# Designing a minibinder against Immunity protein 50

The binder covers a stretch of β-sheet on Immunity protein 50 from Paenibacillaceae. This surface has a hydrophobic middle, flanked by a lysine- and arginine-bearing edge and an acidic loop. The 64-residue binder meets it mainly with its own strands.

Target sequence: MCEMNPYLYGEIIPSTSIGEYRLGIKLNELLNGIDVEYTLKKSRSNTFTHVVDIEGMSFFFDFSTELLIQITVSSGYKGKYKGLIGIGSILIEYKDQISYQLDKEDNDCGLFLPNAPGMWIQTAKWGDDNAPIELISVNKIHKNW

Starting binder: MSMRVFSGYDRKRGRRYELQIFDDDGKLWYYLFRYDDDDPPNPRARPLTRAQALRELRRLRLRP

In silico complex, binder last:
Amino acid sequence: MCEMNPYLYGEIIPSTSIGEYRLGIKLNELLNGIDVEYTLKKSRSNTFTHVVDIEGMSFFFDFSTELLIQITVSSGYKGKYKGLIGIGSILIEYKDQISYQLDKEDNDCGLFLPNAPGMWIQTAKWGDDNAPIELISVNKIHKNW
Amino acid sequence: MSMRVFSGYDRKRGRRYELQIFDDDGKLWYYLFRYDDDDPPNPRARPLTRAQALRELRRLRLRP
Repeated sequence: MCEMNPYLYGEIIPSTSIGEYRLGIKLNELLNGIDVEYTLKKSRSNTFTHVVDIEGMSFFFDFSTELLIQITVSSGYKGKYKGLIGIGSILIEYKDQISYQLDKEDNDCGLFLPNAPGMWIQTAKWGDDNAPIELISVNKIHKNW
Repeated sequence: MSMRVFSGYDRKRGRRYELQIFDDDGKLWYYLFRYDDDDPPNPRARPLTRAQALRELRRLRLRP
């Protein structure tokens, strides 16, 4: 039985990479490394210029530098952060191993990981550490751009 | 492909939002972009399902 889509199992490393895909590469470098079907969209954003999607992953490129500044994983992704949490994980079950803070009044994410700068997590219910993780992103910390 | 943009501003948090919807031969793709008023703007992007996009459009009062 062959393993389908091995790229789905790469480690999530804050501010740095997910699997073999490293923040800071150029669009053509990313596309040369992808051997599965992808979509490419040109954004009208003043901050993001291109979005590339493959199953379970999205790649967002900076408008001014044209470098990869954010990678997001979602449904179907199997790789983990520290081998502990990934898509579908219930964050409260890991409260003794992963430092995080809830801010239920934050409209945008509701979660903050003080020991994982350059990574952010969104659960299925805003600011709910007992809801399954549905998105994990790694990003450049913008003071180091 | 074609693209539609809905935008809004959260004054309490100093954040600008753009929901961009791409129509690629009948298949719709949704992205919510966020920019803070900071310098640099601390950009974030969320790929969304259709249901999530409709919820965010209402929640953030995004307008064309």

All structures and binding changes here are computed predictions, not measurements. Each variant is made from, and compared with, the parent sequence, meaning the best design so far.

## The flanks of the interface

Changing the binder at two sites, M3E and P41G, is predicted to be tolerated, with about the same binding, and the parent sequence stays. Binder M3 rests against target R44, and glutamate adds a salt bridge and a hydrogen bond to that residue's backbone. Position 41 has no steady target contact as either proline or glycine. The new bonds bring no net benefit in this pairing, though the two changes cannot be judged separately.

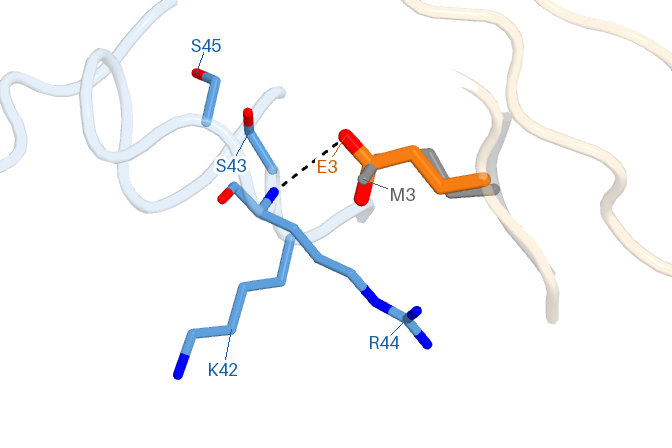
Binder M3E, with the old side chain in gray, the new one in orange, and target K42, S43, R44 and S45 in blue. Throughout, dashed lines are the polar contacts of just the one model drawn; the description keeps to bonds found in a majority of the models.

R44E, at the binder's own position 44, gives a poorer predicted binder and is dropped. Both side chains lie against target W120, but the salt bridge from binder R34 to target D108 disappears. Placing a negative charge near the acidic loop may be the problem.

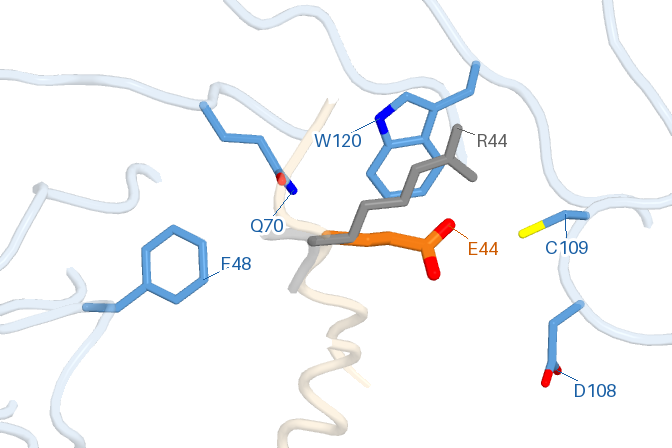
Binder R44E with target F48, Q70, D108, C109 and W120.

## The central sheet

With Y31S, predicted binding is weaker, so tyrosine stays. Binder Y31, in the third strand, covers target K41, V51 and F60 and hydrogen-bonds to D53. The variant adopts a different pose, in which serine bonds to target Q122 instead. The ring probably helps locate the binder on the sheet, a job for which serine is too small.

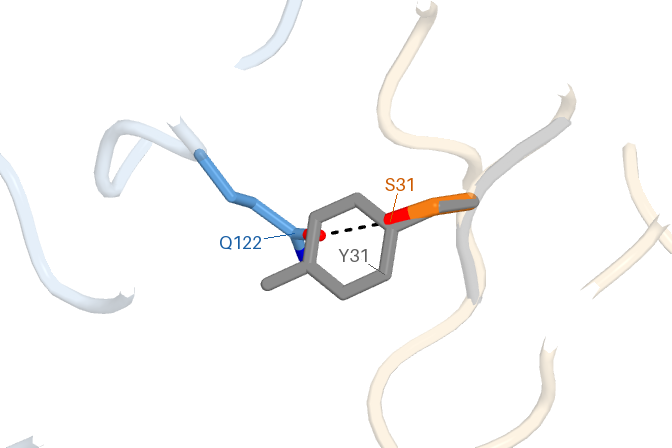
Y31S with target Q122, the old binder laid onto the new pose.

A45L is predicted to be very damaging and is discarded. Binder A45, in the fourth strand, nestles against target F48 and F60 while its backbone bonds to Q70. Leucine keeps that bond and touches F60 and Q70, but no longer F48. Binder F33 also loses target F60, and binder P43 loses target F48, suggesting that the extra bulk pries neighbours off the surface.

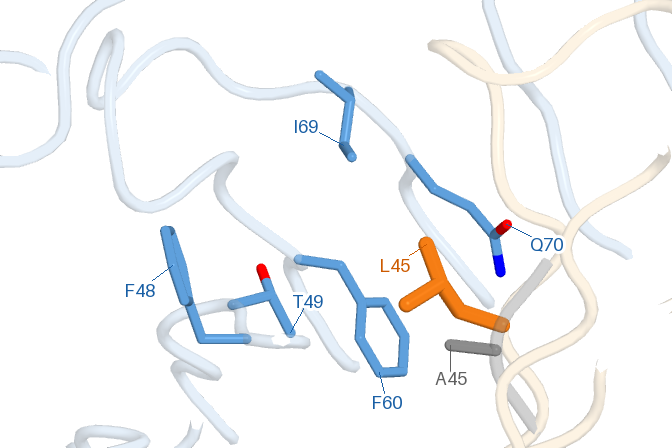
A45L with target F48, T49, F60, I69 and Q70.

The A45P variant is expected to be a much weaker binder, and alanine remains. Like leucine, proline keeps the backbone bond and trades contact with target F48 for Q70. Farther away, binder Q20 loses its hydrogen bond to target S43. Both results point to a tight site that accepts a methyl group more readily than a branch or ring.

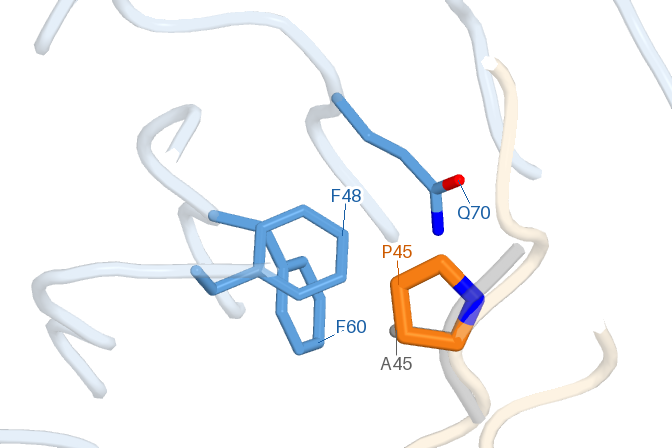
A45P with target F48, F60 and Q70.

Combining R15Q with Y31F makes predicted binding far weaker, and neither is kept. In the parent sequence, binder R15 forms a salt bridge from the second strand to target D106, and binder Y31 hydrogen-bonds to target D53. The changes remove the charge and the hydroxyl suited to those roles. Either loss could matter, but the variant cannot be placed reliably on the target, so its contacts are unknown.

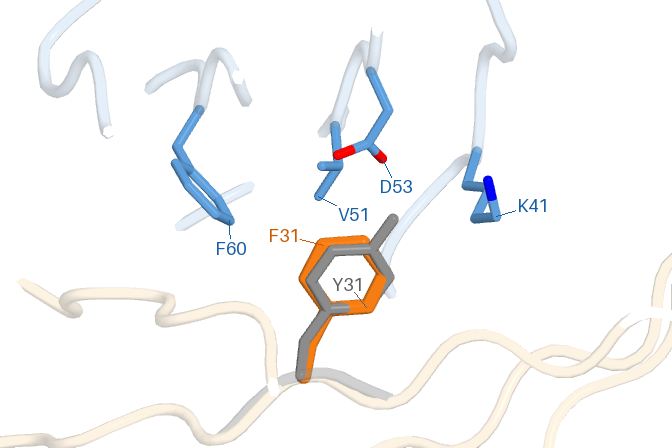
Y31F with target K41, V51, D53 and F60, the variant laid onto the earlier design's pose.

R13K together with P47Q yields a much poorer predicted binder, leaving the parent sequence in place. Binder R13, in a loop, bonds to the backbone of target E105 and lies along D106 and N107, whereas lysine makes a salt bridge to D106. Binder P47 sits on target F60, T72 and L135, while glutamine only grazes S58. The pose also shifts. A polar amide plausibly suits this largely hydrophobic patch less well than proline, although R13K may share the blame.

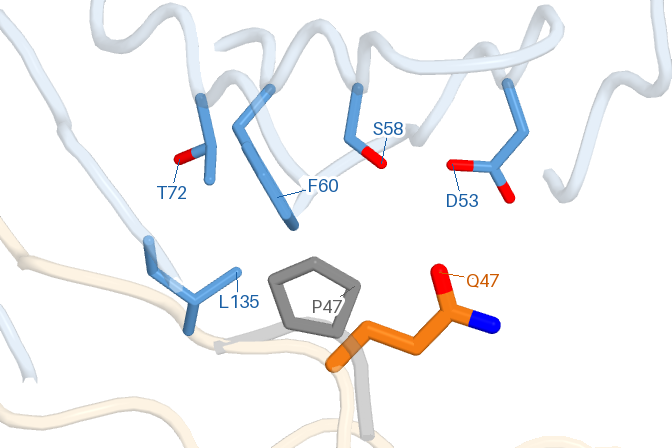
P47Q with target D53, S58, F60, T72 and L135.

## The acidic loop

The pair R34F and R59M is predicted to be advantageous, and this variant becomes the parent sequence. Binder position 34, in the third strand, exchanges a salt bridge with target D108 for an aromatic ring lying against D108 and C109. In the binder's helix, R59 touches target N107, while methionine has no steady partner. Even an acidic loop, it seems, offers surface that a nonpolar ring can usefully cover.

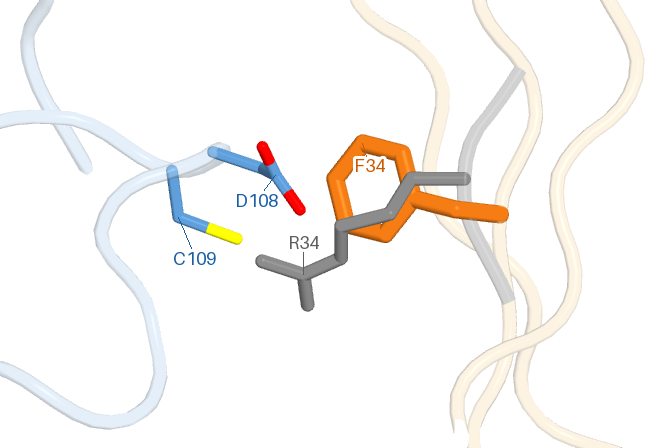
R34F with target D108 and C109.

Reverting one of those changes, F34R, weakens predicted binding, so F34 is retained. The arginine now pairs with target D106, and the ring's contacts with D108 and C109 are gone. Because binder M59 is present on both sides of this comparison, it isolates a benefit from phenylalanine. A likely reason is that a surface salt bridge competes with water, whereas a ring gains from being buried.

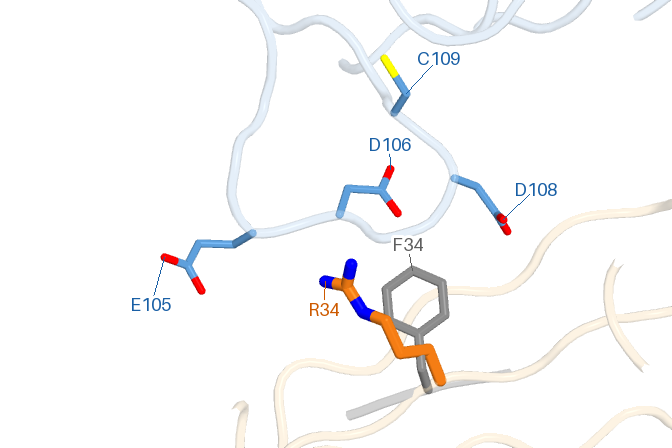
F34R with target E105, D106, D108 and C109.

## The basic edge

With M3E alone, the design is expected to be a stronger binder, and the change joins R34F and R59M in the parent sequence. Binder M3, in the first strand, simply leans on target S43 and R44. Glutamate keeps those contacts and adds a hydrogen bond to S43, plus backbone hydrogen bonding and a salt bridge with target R44. Complementary charge probably helps fasten this edge. The earlier neutral result could reflect either the accompanying P41G or the different parent sequence.

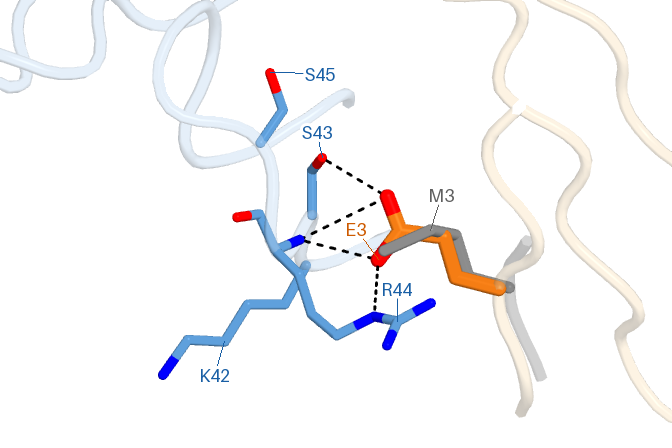
M3E with target K42, S43, R44 and S45.

Predicted binding is weaker with E3F plus N42V, and both are set aside. Phenylalanine still touches target R44, but the hydrogen bonds and salt bridge vanish. In a binder loop, N42 contacts target H142 and bonds to its backbone, while valine rests on I141 instead. Each change trades polar bonding for nonpolar contact, so either may account for the decline.

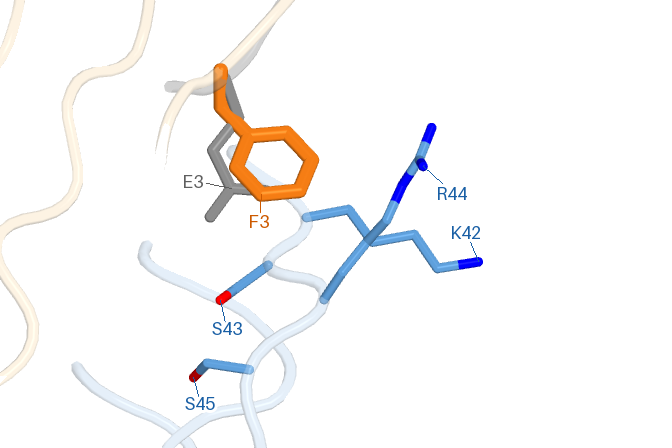
E3F with target K42, S43, R44 and S45.

## Around the target's tryptophans

Making R13V and R44S together is predicted to be severely damaging, and the parent sequence is unchanged. Binder R13 holds the backbone of target E105 and pairs with D106, while binder R44 lies across target C109 and W120. No dependable arrangement emerges for the variant. Both replacements are short and uncharged, so lost reach or charge at either site is a reasonable guess.

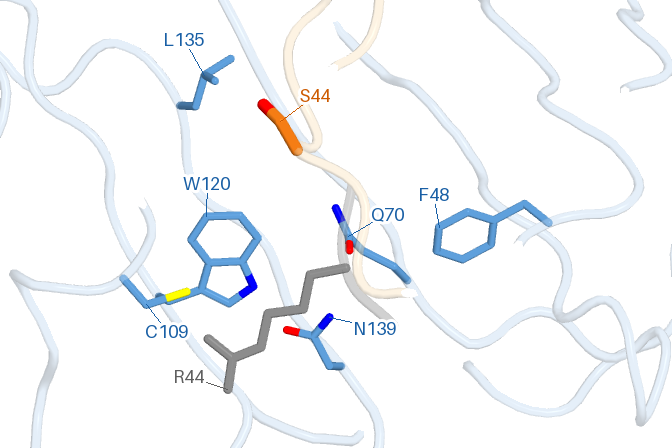
Binder R44S with target F48, Q70, C109, W120, L135 and N139, the variant laid onto the earlier design's pose.

R46G produces a far poorer predicted binder and is not carried forward. Binder R46 bonds to the backbone of target N107, forms a salt bridge with D108, and stretches over Q122, W126 and L135. The variant's position on the target is uncertain, but glycine has no side chain to supply such contacts, and it may also loosen the fourth strand.

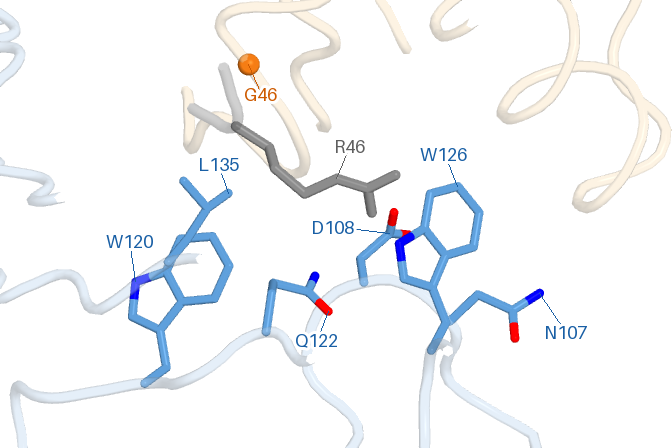
R46G with target N107, D108, W120, Q122, W126 and L135, the variant laid onto the earlier design's pose.

For binder R44I, predicted binding is much weaker, so arginine stays. Where arginine rests on target C109 and W120, isoleucine merely brushes F48, Q70, C109 and N139. Binder F34 loses target W120 as well. Taken with the glutamate and serine variants, this suggests that the site favors both length and positive charge, and that hydrophobicity is no substitute.

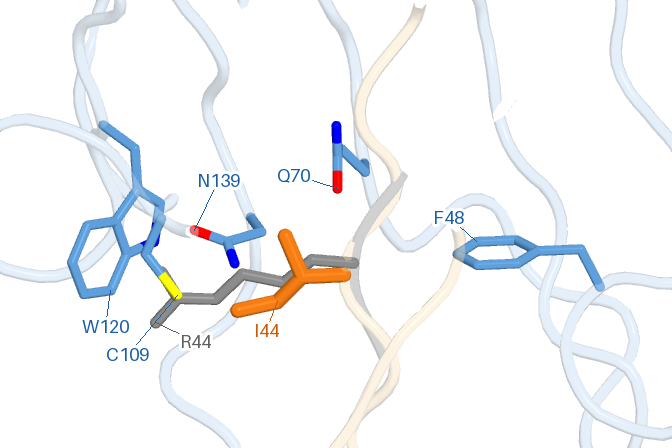
Binder R44I with target F48, Q70, C109, W120 and N139.

## Aromatic contacts across the sheet

F22L, in the binder's second strand, is predicted to be damaging and is left out. Leucine touches target K41 and S43 just as phenylalanine does, so its own contacts do not explain the result. Nearby, however, binder M1 loses target K41, binder E3 loses target S43, and binder R4 comes close to the like-charged target R44. The ring may help keep this edge aligned.

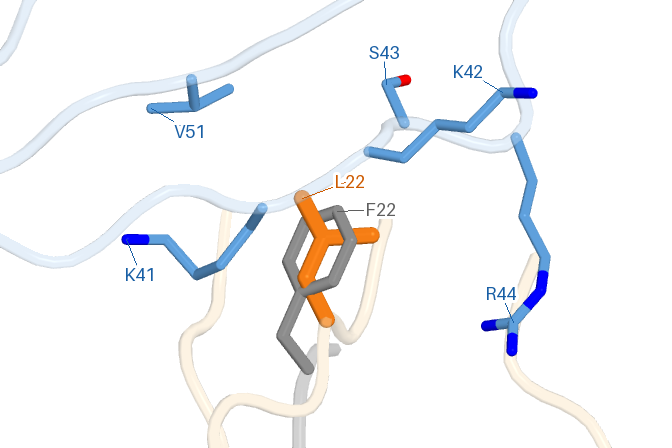
F22L with target K41, K42, S43, R44 and V51.

The variant carrying F33L and A45M is expected to be a far weaker binder, and neither change is adopted. Binder F33 spans target S45, T47, F48, V51 and F60, sharing F48 and F60 with binder A45. The modelled complex is too uncertain to show new contacts. Crowding by methionine would fit the other results at position 45, but losing the broad ring could also contribute.

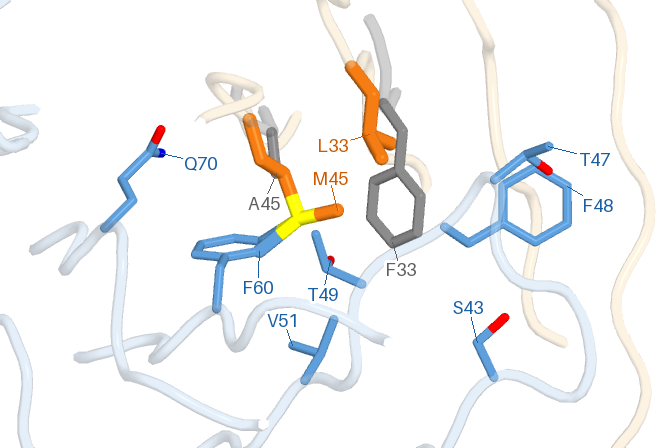
A45M and F33L with target S43, T47, F48, T49, V51, F60 and Q70.

## The whole interface

The best design carries M3E, R34F and R59M, and is a far better predicted binder than the starting one.

Final sequence: MSERVFSGYDRKRGRRYELQIFDDDGKLWYYLFFYDDDDPPNPRARPLTRAQALRELRMLRLRP

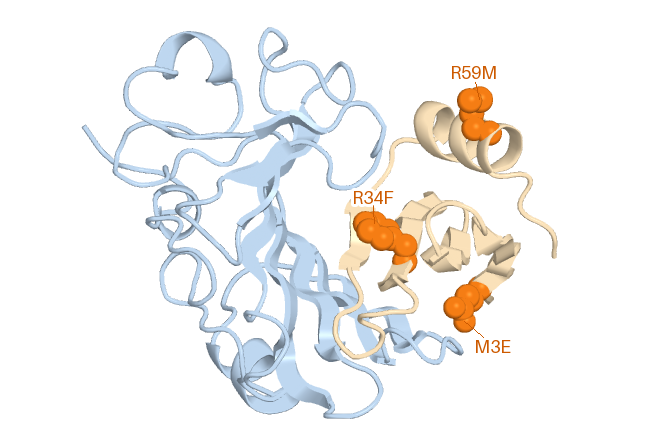
The final complex, with the target in pale blue, the binder in pale orange, and side chains that differ from the start as orange spheres.

Over the target's central sheet, the predictions favor aromatic residues at binder positions 31 and 33, a small alanine at 45 and proline at 47, though the evidence for 33 and 47 comes from paired changes. Toward the acidic loop and tryptophans, they favor phenylalanine at binder position 34 and long, positive arginines at 44 and 46. Binder R13 and R15 also engage that loop, but neither is tested alone. At the basic edge, the preferred binder residues are glutamate at 3 and phenylalanine at 22.

The predictions argue against adding bulk at binder position 45, shrinking the interface rings, or replacing the arginines at 44 and 46. They also caution against choosing by charge alone: a salt-bridging residue is favored at position 3, while a ring is favored over one at position 34.